Editing an antibody Fv against a bacterial Rieske (2Fe-2S) protein

Target sequence: MTEQPEFVALCNVEDVRPGEARHFRPTAGKWRLKPMAVWNENGEFHITNYVCPHSGGPLSEGKIENGVIECPWHAWQFNVSDGTSARGDGHAIAIYECKIEGGEVLVGDVK

Starting Fv, with each chain numbered sequentially: VH: QVQLVQSGAEVKKPGASVKVSCKAFGYTFTKYVIHWVRQAPGQGLEWVGWIEPEFGITNYAQKFQGRVTMTRDTSISTAYMELSRLRSDDTAVYYCARFAPKSLAFDIWGQGTMVTVSS VL: DIQMTQSPSSVSASVGDRVTIACRASESVRNFLNWYQQRPGKAPQLLIYAASNLQSGVPSRFSGSGSGTDFTLTINSLQPEDFATYYCQQTGDTPYTFGGGTKLEIK

A model of the two together, with the target as the first chain:
């Protein structure tokens, strides 16, 4: 029998201000040390992978608007709802389950 | 000065593996993605893949998926490319190149490593 | 995969000549198109990035133009050191792909 936490703390809510994104690595669980981007879009939190699949760009240094994130390098766009390319380019990013508990941002499994 | 210095030429038999190194000088290694490109004798350039050196995240051309492994050692500012199950058509010069975010181009190239695969 | 077609595959020219090299992408790469020069026995070197921007240290006789699918490298007033092979490269999508090269030879 395997006892694995369903959700693992990733950061505090105040670590990512509204309109901001920052990267973090979980210290425990199945995603241990995997770099992730935490987005705060007007009080709604989203968790994605950090490294853009196209050219390795730092996704959290990009921007988010209307549920679409944009990589700062080649401006590739991804929907935070399902990680798919907003332009239909065939690339996708990971979107992780996210919940807020006790002032912490917790990461779950891939959506 | 900014430069990438690669390991020396290799001669291998079919079925073997080769591991080429690429050491960075004069810049912060973890801030630039490293790409690998090869060139068969008398031929053009073929992209192999990239490694993001801070976290070790990789992207490989589908042609090489399953045979190539890119790694790095950040303590010595060195990237590696290992190619397994070598065939005669893997004979090429293998280059590492730095991806520059300002230009979205390869602004610094290593000197190249000749890998010869012959029976 | 985005295919890059370069023409001509080779060209003979004299010092002082003007040379134009074409590169065509199989689908739009916007302006994510670079040009490299490779001298015999040497690694490639960046000349032009983002279709038309001259890399630092590259002489002004080199210029690039185009967008979308059709791109051109122009070399004005060829110098002896310009006899080399030239490659275009797209970075609009992976795998990154190069043109087949244009070998510029002395006439």
């Amino acid at each position: 029998m395997t006892e694995q936490p369903e959700f693992v703390a990733l950061c505090n809510v105040e670590d990512v201000r509204p309109g901001e994104a920052r990267h973090f690595r979980p210290t425990a669980g199945k995603w241990r040390l995997k770099p992730m981007a935490v987005w705060n879009e007007n009080g709604e939190f989203h968790i994605t992978n950090y490294v853009c699949p196209h050219s390795g760009g730092p996704l959290s240094e990009g921007k988010i608007e209307n549920g679409v994130i944009e990589c700062p390098w080649h401006a590739w766009q991804f929907n935070v709802s399902d990680g798919t390319s907003a332009r239909g380019d065939g690339h996708a990013i990971a979107i992780y389950e996210c919940k807020i508990e006790g002032g912490e941002v917790l990461v779950g499994d891939v959506k | 000065q900014v430069q990438l210095v690669q390991s020396g030429a290799e001669v291998k038999k079919p079925g073997a593996s080769v591991k080429v190194s690429c050491k960075a000088f004069g810049y912060t290694f973890t801030k630039y993605v490293i790409h690998w490109v090869r060139q068969a004798p008398g031929q053009g350039l073929e992209w192999v893949g990239w490694i993001e050196p801070e976290f070790g995240i990789t992207n490989y051309a589908q042609k090489f998926q399953g045979r190539v492994t890119m790694t790095r050692d950040t303590s010595i500012s060195t990237a590696y490319m290992e190619l397994s199950r070598l065939r005669s058509d893997d004979t090429a010069v293998y280059y590492c190149a730095r991806f520059a975010p300002k230009s979205l181009a390869f602004d610094i190239w290593g000197q190249g490593t000749m890998v010869t695969v012959s029976s | 995969d985005i295919q890059m077609t370069q023409s001509p595959s080779s060209v003979s020219a004299s010092v002082g000549d003007r040379v134009t090299i074409a590169c065509r992408a199989s689908e739009s790469v916007r302006n994510f198109l670079n040009w490299y020069q490779q001298r015999p026995g040497k690694a490639p070197q960046l000349l032009i990035y983002a279709a038309s921007n001259l890399q630092s240290g590259v002489p002004s006789r080199f210029s690039g133009s185009g967008s979308g699918t059709d791109f051109t490298l122009t070399i004005n007033s060829l110098q002896p050191e310009d006899f080399a092979t030239y490659y275009c490269q797209q970075t609009g999508d992976t795998p990154y792909t190069f043109g087949g090269g244009t070998k510029l030879e002395i006439k």

All structures and binding outcomes here are computed predictions, not measurements.

1. Does the light-chain Y96W variant retain less affinity than the starting design? Prediction: No, it holds more, and becomes the incumbent. In CDR-L3, Tyr96 hydrogen-bonds to target Ser55, whereas tryptophan lies against target His54, Ser55 and His74. Heavy-chain Trp50 also gains contact with target Pro53, while light-chain Gly92 loses its backbone bond to target His54. The broader ring's packing probably outweighs the lost bonds.

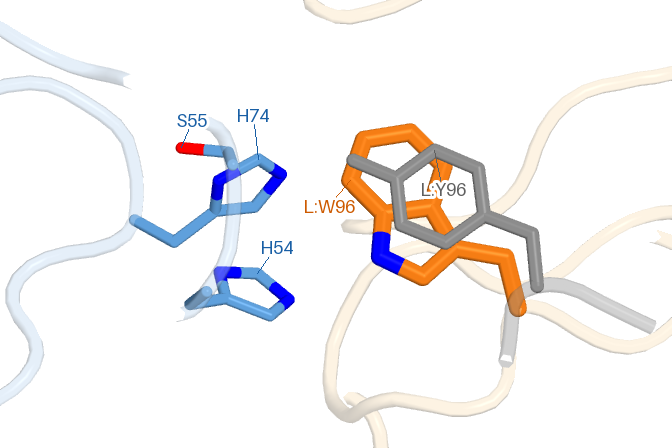
Light-chain Y96W, with the old side chain gray, the new one orange, and target His54, Ser55 and His74 blue. Only one of the repeated predictions is pictured each time, with dashes for its possible hydrogen bonds; only those that persist from model to model count as bonds in the text.

2. Are heavy-chain W50T and E52F expected to increase affinity? Prediction: No; a large decrease is expected. In the incumbent's CDR-H2, Trp50 covers target Val51 and Pro53 through Gly56 and hydrogen-bonds to the His54 backbone, while Glu52 touches target Val51. The variant cannot be placed reliably. Threonine is probably too small to replace the ring, though either edit could be responsible.

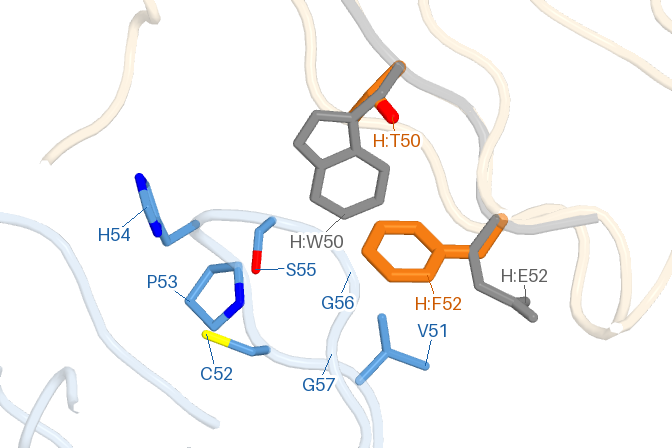
Heavy-chain W50T and E52F, laid onto the earlier design's pose beside target Val51 through Gly57.

3. Would light-chain R30K and F32T strengthen the binder's grip? Prediction: No, they weaken it. In CDR-L1, Arg30 hydrogen-bonds to the backbone of target His74, but lysine finds no lasting partner. Thr32 still touches that histidine, as Phe32 does, and heavy-chain Phe99 gains contact with target Ser55. The lost bond and the missing aromatic face may both matter.

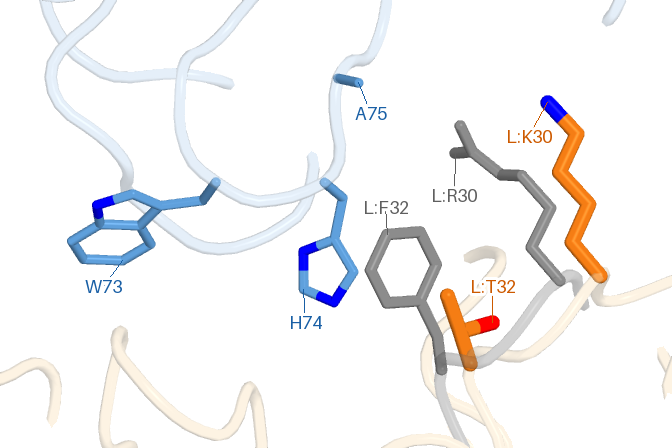
Light-chain R30K and F32T near target Trp73, His74 and Ala75.

4. Is the heavy-chain pair F55I and P101N favourable or unfavourable for binding? Prediction: Strongly unfavourable. Phe55 in CDR-H2 rests against target Arg25, Pro35 and Tyr50, and Pro101 in CDR-H3 meets target Trp73. No dependable bound structure emerges for the variant. Removing an aromatic ring and a rigid proline together may loosen both patches.

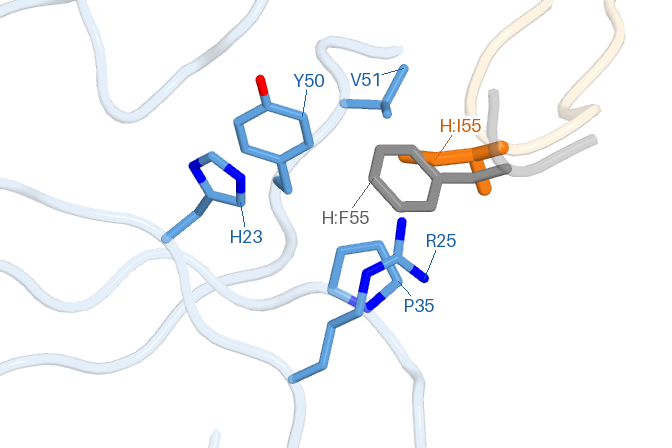
Heavy-chain F55I among target His23, Arg25, Pro35, Tyr50 and Val51.

5. Should heavy-chain I57F and light-chain D93M go into the affinity-maturation round? Prediction: Optional; binding seems unaffected, and the incumbent stays. In CDR-H2, Phe57 keeps target Val51 and adds Pro35. In CDR-L3, Asp93 touches target Trp76 and sits near the like-charged Asp89; methionine instead touches target Gly88 and Asp89. Losses elsewhere may cancel any gain: heavy-chain Trp50 and Glu52 leave target Val51, and light-chain Thr94 leaves target His54.

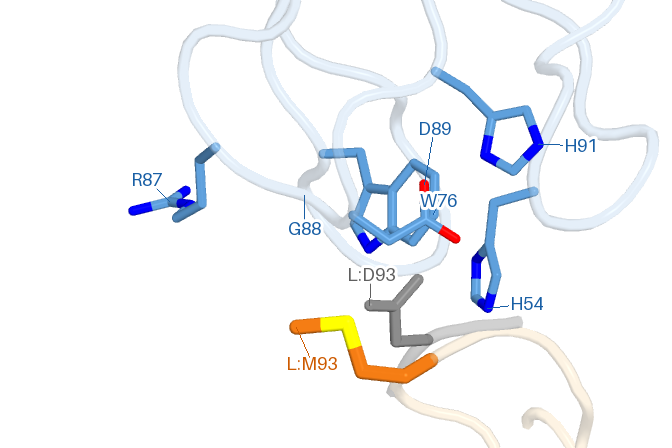
Light-chain D93M beside target Trp76, Gly88 and Asp89.

6. Does the heavy-chain F55D variant retain less affinity than the incumbent? Prediction: Yes, far less. Aspartate forms a salt bridge with target Arg25 and still touches Pro35, but gives up phenylalanine's packing against target Arg25 and Tyr50. This patch apparently values a broad nonpolar surface above a charge pair, perhaps because stripping water from a carboxylate is costly.

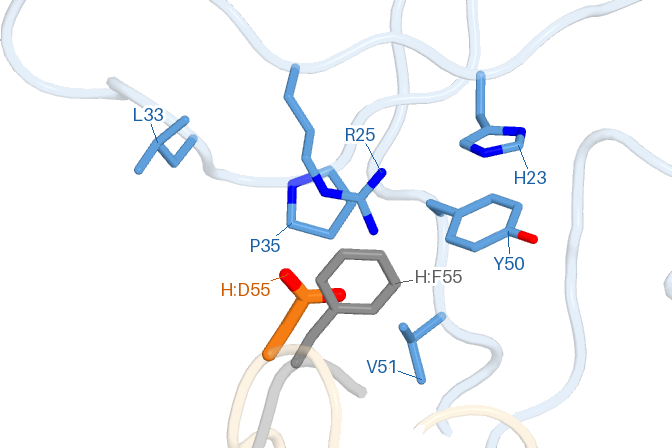
Heavy-chain F55D with target Arg25, Pro35 and Tyr50.

7. Are heavy-chain L104D and light-chain D93V expected to raise affinity? Prediction: No; a steep drop is expected. Leu104 in CDR-H3 lies against target Trp73 and His74, and light-chain Asp93 against target Trp76. The variant's position is too uncertain to assign new contacts. A charge in leucine's nonpolar seat is a plausible cause, but valine's share cannot be separated.

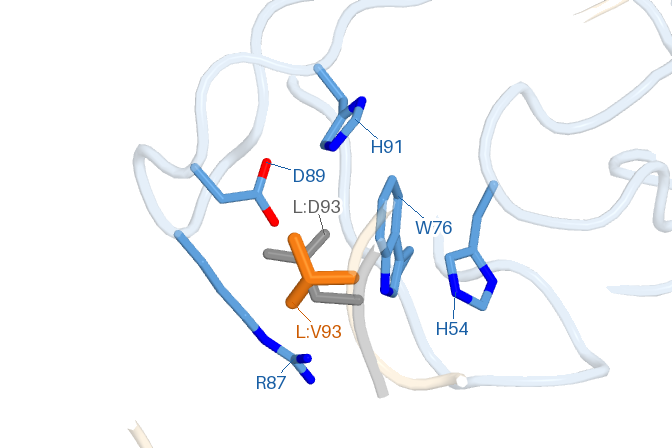
Light-chain D93V near target Trp76, Asp89 and His91.

8. Would light-chain G92M and D93S tighten the grip on the target? Prediction: Yes, they strengthen binding, and both join the incumbent. Met92 keeps glycine's backbone hydrogen bond to target Trp76, packs against that residue and adds a backbone bond to target His54. Ser93 trades contact with target Trp76 for Asp89, without aspartate's like charge. Together these changes seem to outweigh the loss of light-chain Arg30's bond to target His74.

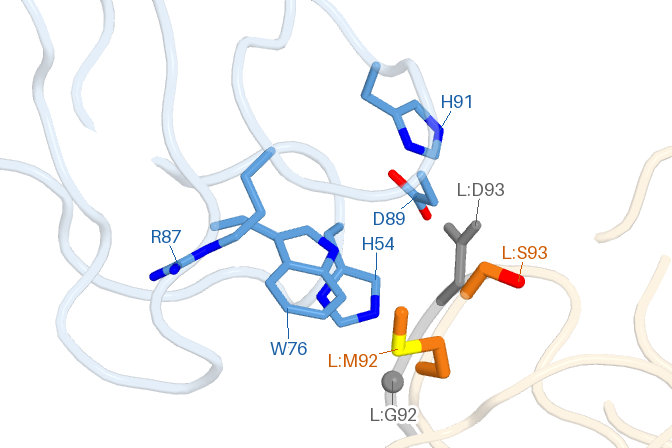
Light-chain G92M and D93S beside target His54, Trp76 and Asp89.

9. Is heavy-chain P101Y favourable or unfavourable for binding? Prediction: Unfavourable. Proline and tyrosine both rest on target Trp73, so the contacts do not explain the decline. Proline restricts the backbone and may hold CDR-H3 in a shape that suits this surface.

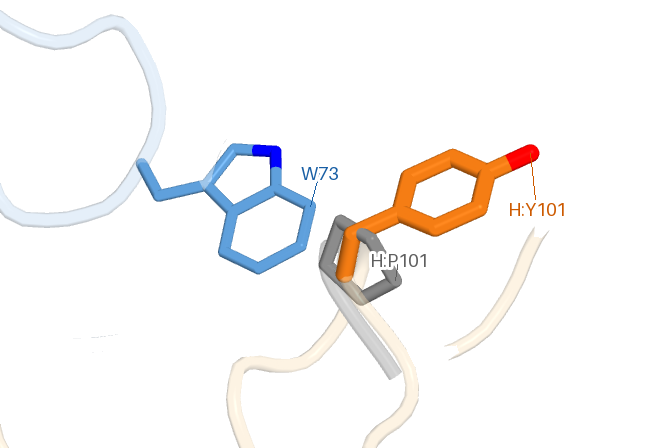
Heavy-chain P101Y next to target Trp73.

10. Do light-chain R30G and T91D belong in the affinity-maturation round? Prediction: No; they seem to undermine binding severely. Arg30 now merely sits near the like-charged target Arg87. Thr91 in CDR-L3 hydrogen-bonds through its backbone to target His54 and His74, and its side chain both touches and bonds to His74. The variant yields no trustworthy complex. Disturbing that network is the likelier cause, although glycine could also loosen CDR-L1.

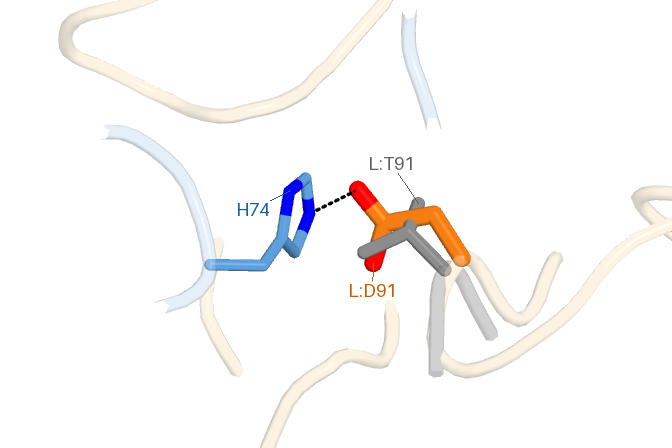
Light-chain T91D beside target His74.

11. Does the heavy-chain L104F variant hold less affinity than the incumbent? Prediction: Yes, much less. Leucine touches target Trp73 and His74; phenylalanine leaves Trp73 and spans His54, Ser55 and His74. Heavy-chain Phe99 gains target Ser55, but light-chain Thr91 loses its hydrogen bonds to target His74, and light-chain Trp96 loses its packing there. The larger ring appears to crowd its neighbours away from that histidine.

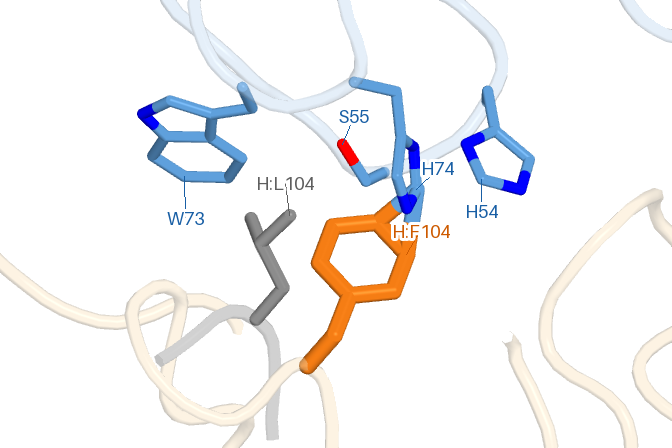
Heavy-chain L104F among target His54, Ser55, Trp73 and His74.

12. Are heavy-chain P101S and light-chain W96Y expected to increase affinity? Prediction: No; a large decrease is expected. Serine keeps proline's contact with target Trp73, but tyrosine only grazes target His54, Ser55 and His74, which tryptophan covers. Light-chain Thr91 also loses its backbone bond to target His54 and its side-chain bond to His74. Undoing Y96W probably hurts, and removing the proline may add to the cost.

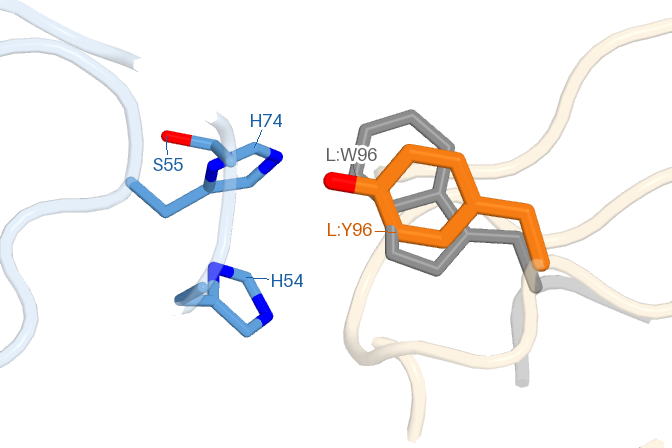
Light-chain W96Y with target His54, Ser55 and His74.

13. Would heavy-chain E52L and light-chain S93Y strengthen the binder's hold? Prediction: Yes, binding strengthens, and both enter the incumbent. Leucine keeps glutamate's contact with target Val51, plausibly a better match for that nonpolar residue. Tyrosine retains serine's contact with target Asp89 and adds Gly88. Heavy-chain Phe55 reaches target Val51 and light-chain Thr94 hydrogen-bonds to target Asp89, while heavy-chain Val33 and Trp50 lose target Gly56 and Val51, respectively. Neither edit can be credited alone.

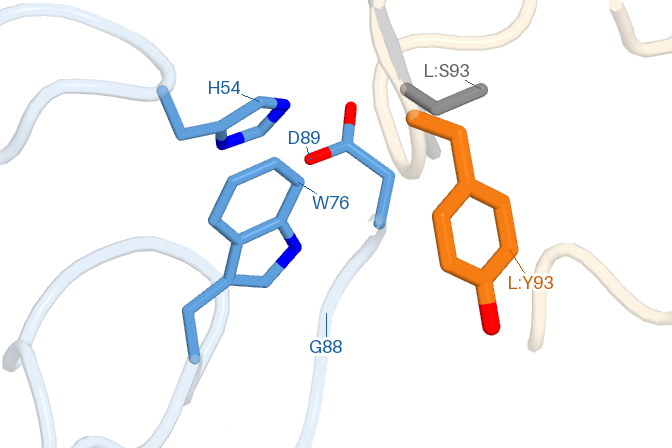
Light-chain S93Y near target His54, Trp76, Gly88 and Asp89.

14. Is light-chain T91L favourable or unfavourable for binding? Prediction: Strongly unfavourable. Leucine keeps the backbone bond to target His54 and still touches His74, but threonine's backbone and side-chain hydrogen bonds to His74 disappear. Nonpolar bulk seems a poor substitute for a small side chain bearing a hydroxyl.

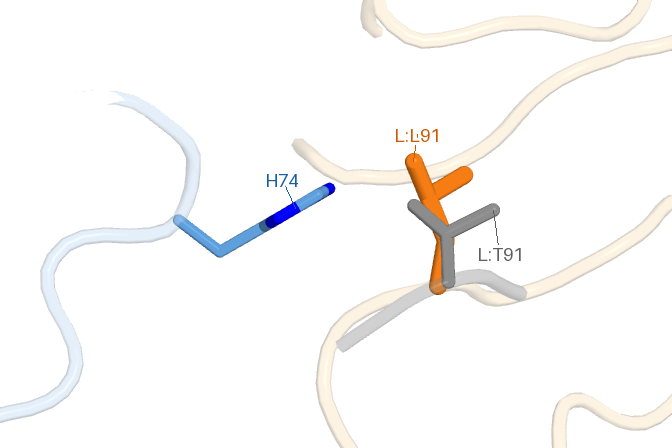
Light-chain T91L next to target His74.

15. Should heavy-chain I57P go into the affinity-maturation round? Prediction: Optional; binding seems about the same, so the incumbent keeps isoleucine. Proline preserves the contact with target Val51, though heavy-chain Phe55 loses its own. Along with the earlier I57F variant, this suggests that the position accepts varied nonpolar shapes.

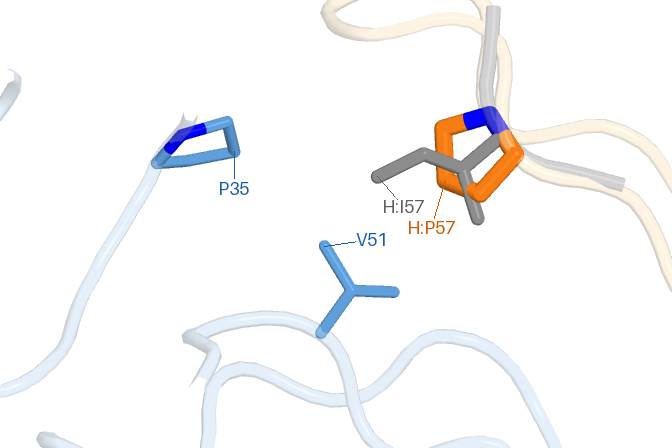
Heavy-chain I57P beside target Pro35 and Val51.

The best design overall is variant 13, which carries heavy-chain E52L and light-chain G92M, D93Y (by way of serine) and Y96W. It is predicted to bind far better than the starting Fv, and its interface is modelled with confidence.

Final sequence: VH: QVQLVQSGAEVKKPGASVKVSCKAFGYTFTKYVIHWVRQAPGQGLEWVGWILPEFGITNYAQKFQGRVTMTRDTSISTAYMELSRLRSDDTAVYYCARFAPKSLAFDIWGQGTMVTVSS VL: DIQMTQSPSSVSASVGDRVTIACRASESVRNFLNWYQQRPGKAPQLLIYAASNLQSGVPSRFSGSGSGTDFTLTINSLQPEDFATYYCQQTMYTPWTFGGGTKLEIK

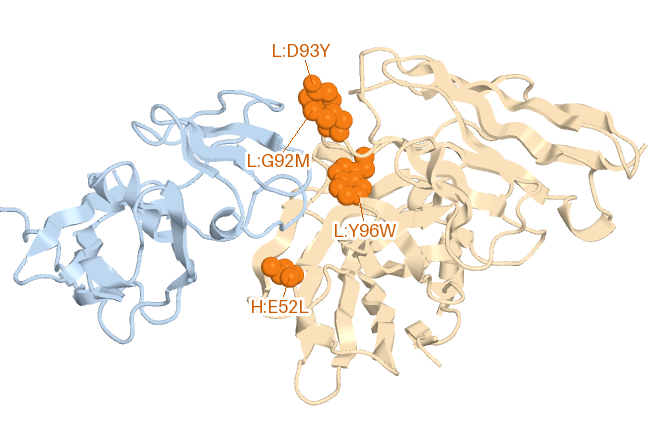
The whole final complex, with the target pale blue, the binder pale orange and side chains that differ from the start as orange spheres.

What does this target want from a binder? The predictions favour a close fit around target His54 and His74. That means a broad tryptophan at light-chain 96, a small hydrogen-bonding threonine at light-chain 91, and a moderately sized leucine at heavy-chain 104. They also favour an aromatic ring at heavy-chain 55 against target Arg25, Pro35 and Tyr50, and proline at heavy-chain 101 beside target Trp73. Heavy-chain Trp50 and light-chain Phe32 look worth keeping, though each is changed only alongside another edit.

Paired edits suggest gains from a nonpolar residue at heavy-chain 52, methionine at light-chain 92, and an uncharged serine or tyrosine at light-chain 93 near target Asp89. Heavy-chain 57 appears tolerant. The predictions argue against putting aspartate into nonpolar contacts, even for a salt bridge, and against added bulk that costs the hydrogen bonds to target His74.